# Designing a minibinder against a Tissierella DUF2268 protein

Target, a DUF2268 domain-containing protein from Tissierella (possibly one domain of it): MLDYVDSVEKLIPIIKSLLTHEYSHACLHSDYPTPDGKSSFISKLQYICFDEGFAHFLSFHENVKKIDWLDNEKLQKKGDAYNILRQAVSSSIDEHSELLMKSNSGAYWDKFGAISGMFAIAGTFAQSDYSYDNVIKIYEDGYKNFLKEIFDK

Starting binder, 94 residues: SDDDDDGDPKERLRRFLEQVDPEERRIILFIIAQLLELLRPNVGKKAFIDLMRNPEGFDDIIENGFEDAIDEADDDDDVEDYDEAEEIFERLLR

The site was mostly helical. The binder's helices covered target Leu11, Ile14, Ile15, Leu18, Leu19 and Tyr23, and reached a hydrophobic patch around Phe54, Leu58 and Tyr139. All structures and binding effects here are model predictions, and experiments might disagree. Each variant was built on and compared with the template, the best design so far.

## 1. Val43Thr/Phe48Arg/Phe66Tyr

Binder Val43 touched target Ala26 and Cys27, Phe48 sat among target Phe54, Leu58 and Tyr139, and Phe66 met target Val8, Leu11 and Ile15. Predicted affinity decreased sharply. The model could not place the binder reliably, perhaps because three hydrophobic contacts had become more polar at once.

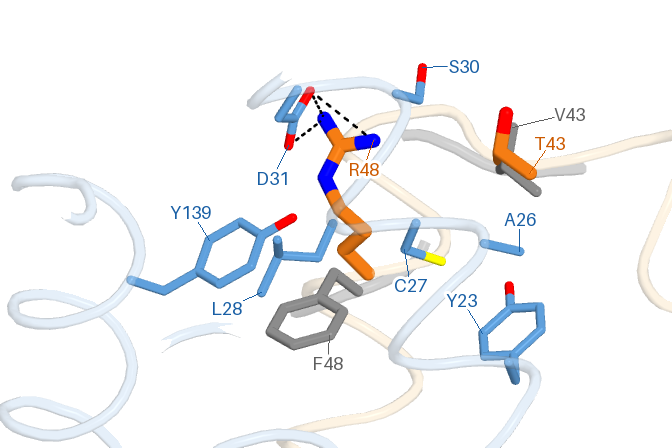
Phe48Arg and Val43Thr near target Tyr23, Cys27 and Tyr139, with old side chains gray, new ones orange and target residues blue. Dashes in these pictures mark polar contacts in a single prediction; the text goes by what most predictions agree on, which may be fewer bonds.

## 2. Asp21Ser

Binder Asp21, in a loop, had no lasting target contact. The variant outperformed in silico and became the template. Ser21 also stayed clear of the target. Binder Leu39 gained target Leu19 and binder Ala47 gained target Tyr23, but the contacts offered no direct explanation.

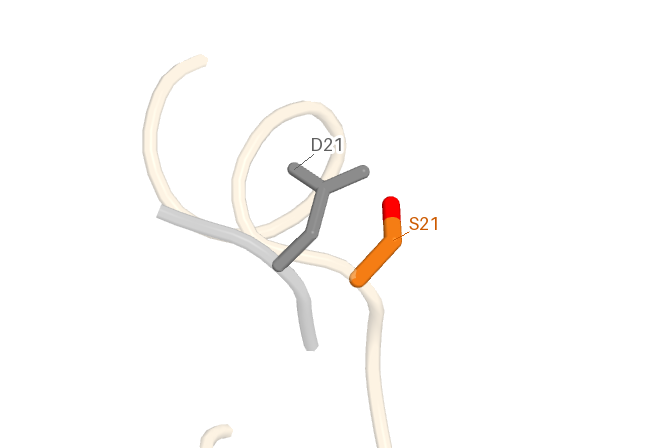
Asp21Ser, with no target residue near enough to draw.

## 3. Ile32Leu/Asn42Lys/Leu51Pro

Binder Ile32 lay against target Ile15 and Leu18, Asn42 had a backbone hydrogen bond with target Tyr23, and Leu51 touched target Tyr23 and Ser24. The variant was far less likely to bind, by the model. Leu32 lost target Leu18, Lys42 lost the hydrogen bond, and Pro51 kept only target Tyr23. Proline may also have distorted helix 3.

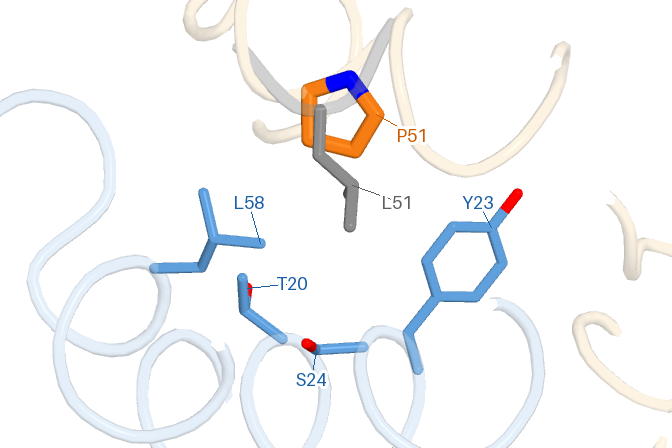
Leu51Pro beside target Thr20, Tyr23, Ser24 and Leu58.

## 4. Asp6Glu/Phe16Tyr/Phe48Tyr

Binder Asp6 touched target Trp109, Phe16 covered target Ser7, Lys10, Leu11 and Ile14, and Phe48 occupied its hydrophobic patch. Together the changes were predicted to be deleterious. Tyr16 hydrogen-bonded to target Ser7's backbone and Tyr48 to target Ser24, but all three positions lost some packing. The new bonds may not have repaid the cost of burying hydroxyls.

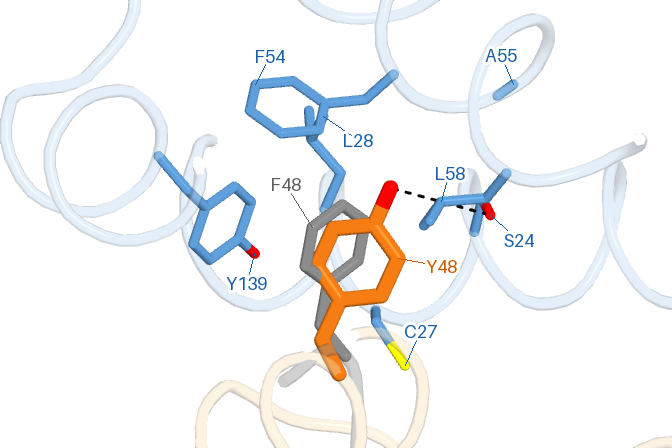
Phe48Tyr among target Ser24, Cys27, Phe54, Leu58 and Tyr139.

## 5. Leu35Val/Asn42Leu/Lys45Asn

Binder Leu35 touched target Leu19, Asn42 bonded to target Tyr23, and Lys45 met target Glu140 and made a backbone hydrogen bond with target Asp31. This variant underperformed in silico. Val35 and Leu42 kept their partners, whereas Asn45 only grazed target Ser30 and Asp31. Removing lysine from acidic surroundings may have hurt, as may the lost salt bridge between binder Lys10 and target Glu22.

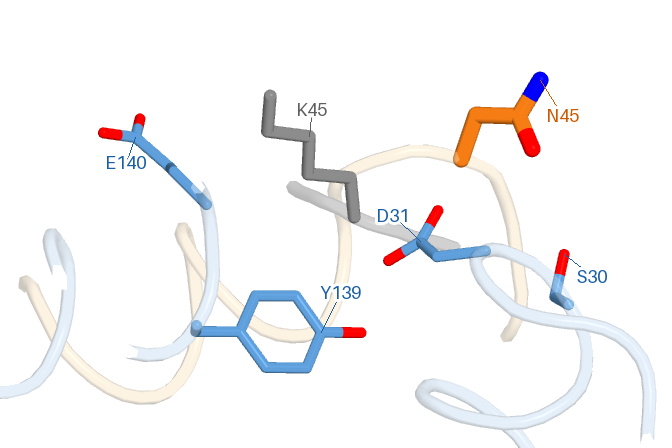
Lys45Asn near target Ser30, Asp31 and Glu140.

## 6. Asp5Pro/Glu56Ala/Asp59Ala

Binder Asp5 and Glu56 had no steady partners. Asp59, in helix 4, touched target Lys16 and hydrogen-bonded to target His61, but lay close to target Glu62, another acid. Predicted affinity increased, and all three changes entered the template. Pro5 reached target Phe60, Ala56 met target Glu62, and Ala59 still touched target Lys16 and His61. Relief of charge repulsion was a plausible reason, though no change was tested alone.

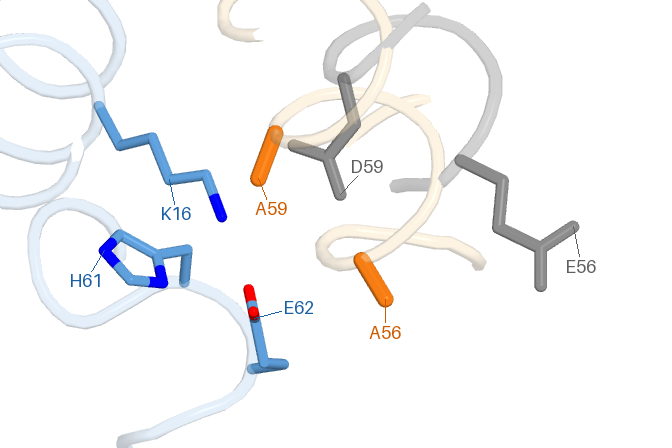
Asp59Ala and Glu56Ala facing target Lys16, His61 and Glu62.

## 7. Leu13Gln/Ala59Arg/Glu63Asp

Binder Leu13 touched target Ile14, Ala59 sat against target Lys16 and His61, and Glu63 formed a salt bridge with that lysine. The combination was predicted to be strongly deleterious. The pose shifted, Gln13 met target Ile14 and Leu18, and Arg59 paired with target Glu62, while the shorter Asp63 lost contact. The new ion pair apparently could not offset the disruption around target Lys16 and helix 1 of the binder.

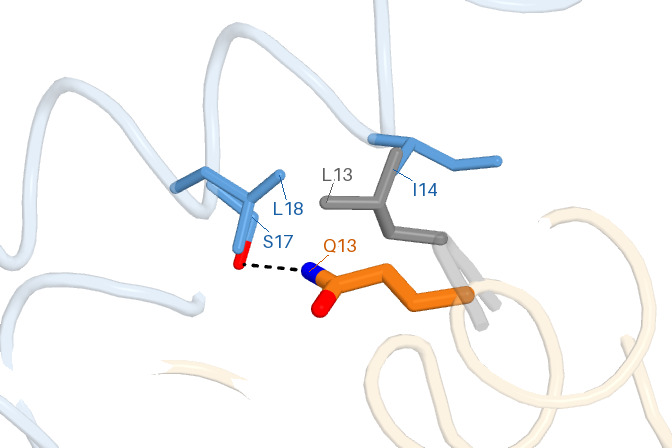
Leu13Gln near target Ile14, Ser17 and Leu18, with the old binder overlaid on the new pose.

## 8. Asp3Tyr

Binder Asp3, in the N-terminal loop, had no consistent partner. The change was predicted to be neutral and was not kept. Tyr3 reached target Phe60, Ile67 and Lys74, but ordering a flexible end may have cost what the packing gained.

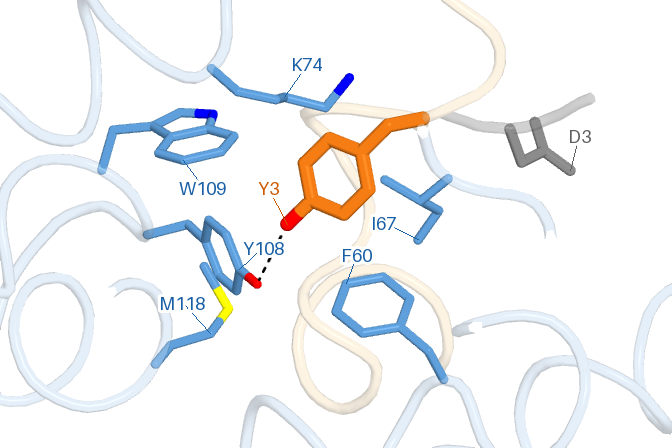
Asp3Tyr near target Phe60, Ile67 and Lys74, with the old binder overlaid on the new pose.

## 9. Asp6Gly/Glu24Ser/Phe48Arg

Binder Asp6 brushed target Phe60 and Tyr108, Glu24 contacted target Met1 and Leu2, and Phe48 filled its usual patch. Predicted affinity fell steeply. Gly6 remained marginal, and Ser24 moved to target Asp3 and Tyr4. Arg48 formed a salt bridge with target Asp31 but left Phe54, Leu58 and Tyr139, probably a poor trade for aromatic packing.

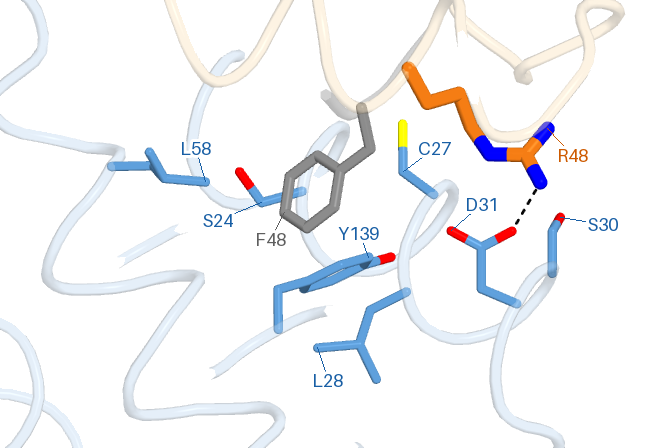
Phe48Arg among target Cys27, Asp31, Leu58 and Tyr139.

## 10. Pro5Glu/Phe16Gly/Glu24Asp

Binder Pro5 touched target Phe60, Phe16 covered target Ser7, Lys10 and Leu11, and Glu24 met target Met1 and Leu2. The variant performed about as well as the template in silico and was not adopted. Glu5 skimmed target Tyr108, Gly16 hardly reached target Leu11, and Asp24 met target Tyr4. The ring at 16 seemed dispensable, unless the other changes masked its loss.

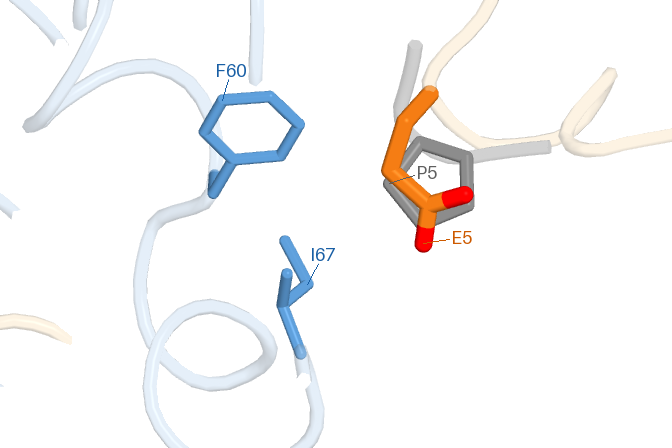
Pro5Glu near target Phe60 and Ile67.

## 11. Leu13Val/Glu24Met/Ile28Lys

Binder Leu13 touched target Ile14, Glu24 held the target's N-terminus, and Ile28 rested on target Leu11. The variant underperformed badly in silico. Val13 switched to target Leu18, Met24 and Lys28 made no steady contact, and binder Ile32, Leu36 and Leu39 lost packing. A charge facing a leucine may have helped pry helix 2 away.

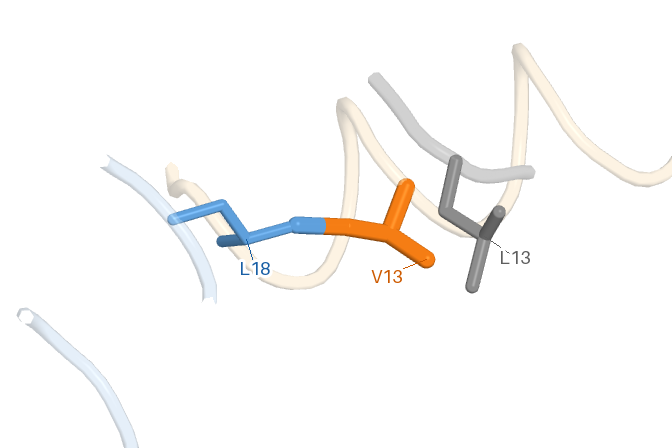
Leu13Val beside target Leu18, with the old binder overlaid on the new pose.

## 12. Ile27Met/Pro55Asn/Arg94Lys

Binder Ile27 touched target Met1, Pro55 lay against target His61 and Tyr132, and Arg94 was free. By the model, this variant was less likely to bind. Met27 and Lys94 had no steady partners, Asn55 kept only target His61, and binder Met52 lost target Phe54. Proline's ring may have suited this aromatic surface better than an amide did.

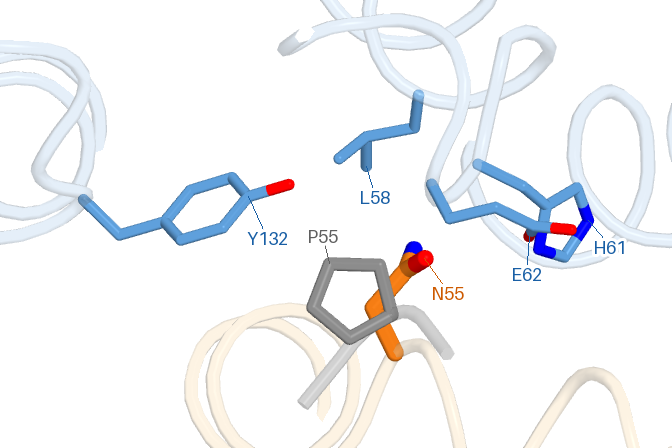
Pro55Asn near target His61 and Tyr132.

## 13. Pro5Ile/Arg12His/Leu36Glu

Binder Pro5 touched only target Phe60, Arg12 lay on target Ile14, and Leu36 met target Leu19 and Glu22. The changes were predicted to be beneficial and were carried forward. Ile5 nestled among target Phe60, Ile67, Trp69, Lys74, Tyr108 and Trp109, while His12 kept target Ile14 and Glu36 kept target Leu19. Filling that aromatic pocket was the likeliest reason, although Ile5 was never tested alone.

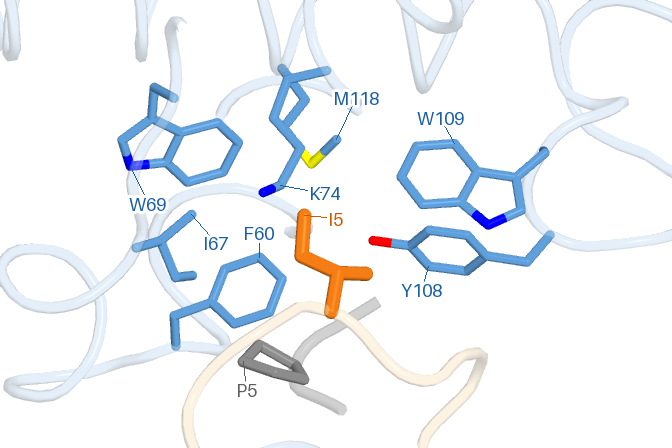
Pro5Ile among target Phe60, Ile67, Trp69, Tyr108 and Trp109.

## 14. Asn42Leu/Phe48Arg/Asp71Ala

Binder Asn42 bonded to target Tyr23, Phe48 touched target Ser24, Cys27, Leu58 and Tyr139, and Asp71 had no partner. Predicted affinity decreased. Leu42 and Ala71 made no lasting contact, and Arg48 retained only target Tyr139. Arginine again seemed ill suited to this patch, though losses at target Tyr23 may have contributed.

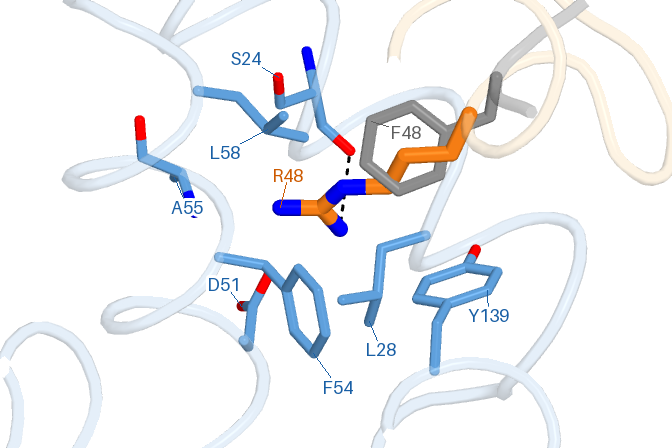
Phe48Arg near target Phe54, Leu58 and Tyr139.

## 15. Ile27Val

Binder Ile27, in helix 2, had no steady contact in this template. Predicted affinity was essentially unchanged, so the template stood. Val27 also stayed off the target, where one carbon fewer presumably mattered little.

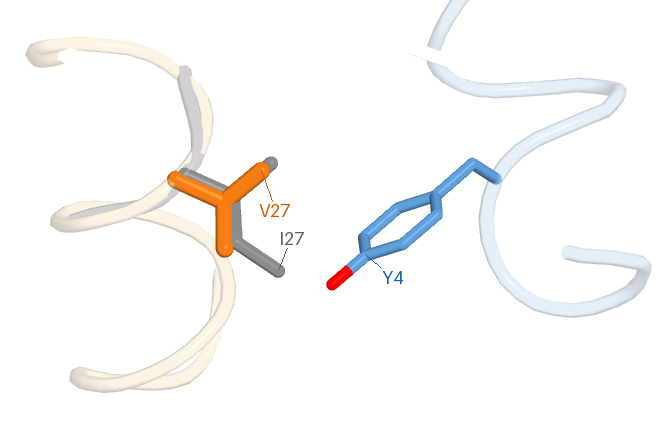
Ile27Val near target Tyr4.

## 16. Glu67Arg

Binder Glu67, in helix 4, lay against target Ile12. The charge reversal was predicted to be neutral and was not retained. Arg67 kept that contact and added a salt bridge to target Glu9, which may have been too exposed to water to contribute much.

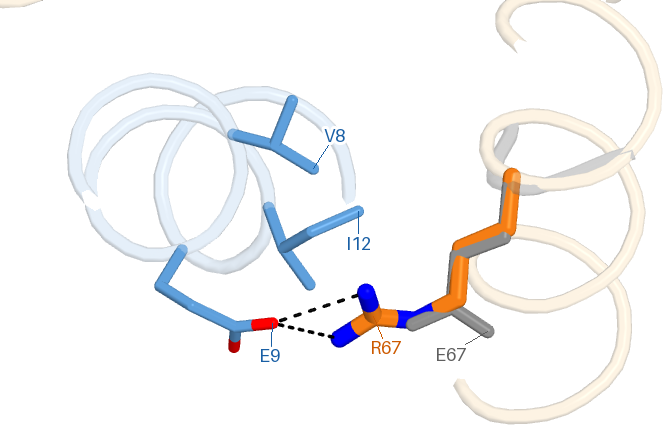
Glu67Arg beside target Val8, Glu9 and Ile12.

## The resulting design and what the target favors

Variant 13 was the best overall, far outperforming the start in silico, with a confidently predicted interface. It carried Asp5Ile/Arg12His/Asp21Ser/Leu36Glu/Glu56Ala/Asp59Ala.

Final binder: SDDDIDGDPKEHLRRFLEQVSPEERRIILFIIAQLEELLRPNVGKKAFIDLMRNPAGFADIIENGFEDAIDEADDDDDVEDYDEAEEIFERLLR

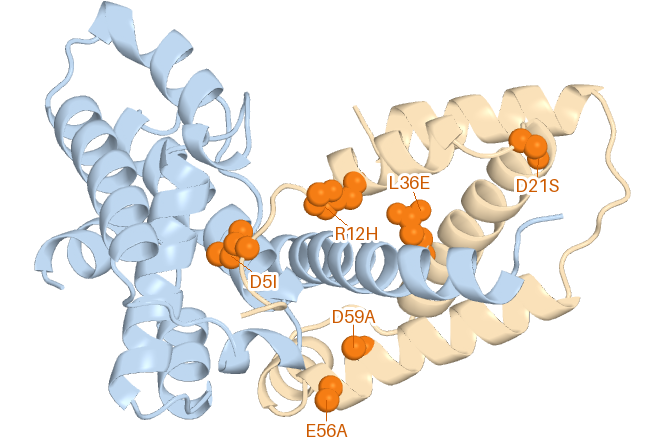
The final complex, with the target pale blue, the binder pale orange and side chains that differ from the start as orange spheres.

Most changes came in groups, so assignments to single positions remain inferences. The predictions favor a broad hydrophobic interface: binder Phe48 and Met52 at target Leu58 and Tyr139, Leu51 at target Tyr23, and Ile28, Ile32, Leu35 and Phe66 along target Leu11, Ile15 and Leu19. They also favor isoleucine at binder position 5 for the target's aromatic pocket, proline at 55, and small neutral residues at 56 and 59 near target Glu62. The best design retained binder Asn42 and Lys45, along with salt bridges from binder Lys10 to target Glu22 and from binder Glu63 to target Lys16.

The predictions argue against charged or hydroxyl-bearing side chains at binder position 48, lysine at 28, proline at 51, and smaller or polar replacements for Leu13. Extra peripheral contacts, whether from tyrosine at 3 or arginine at 67, brought no predicted gain.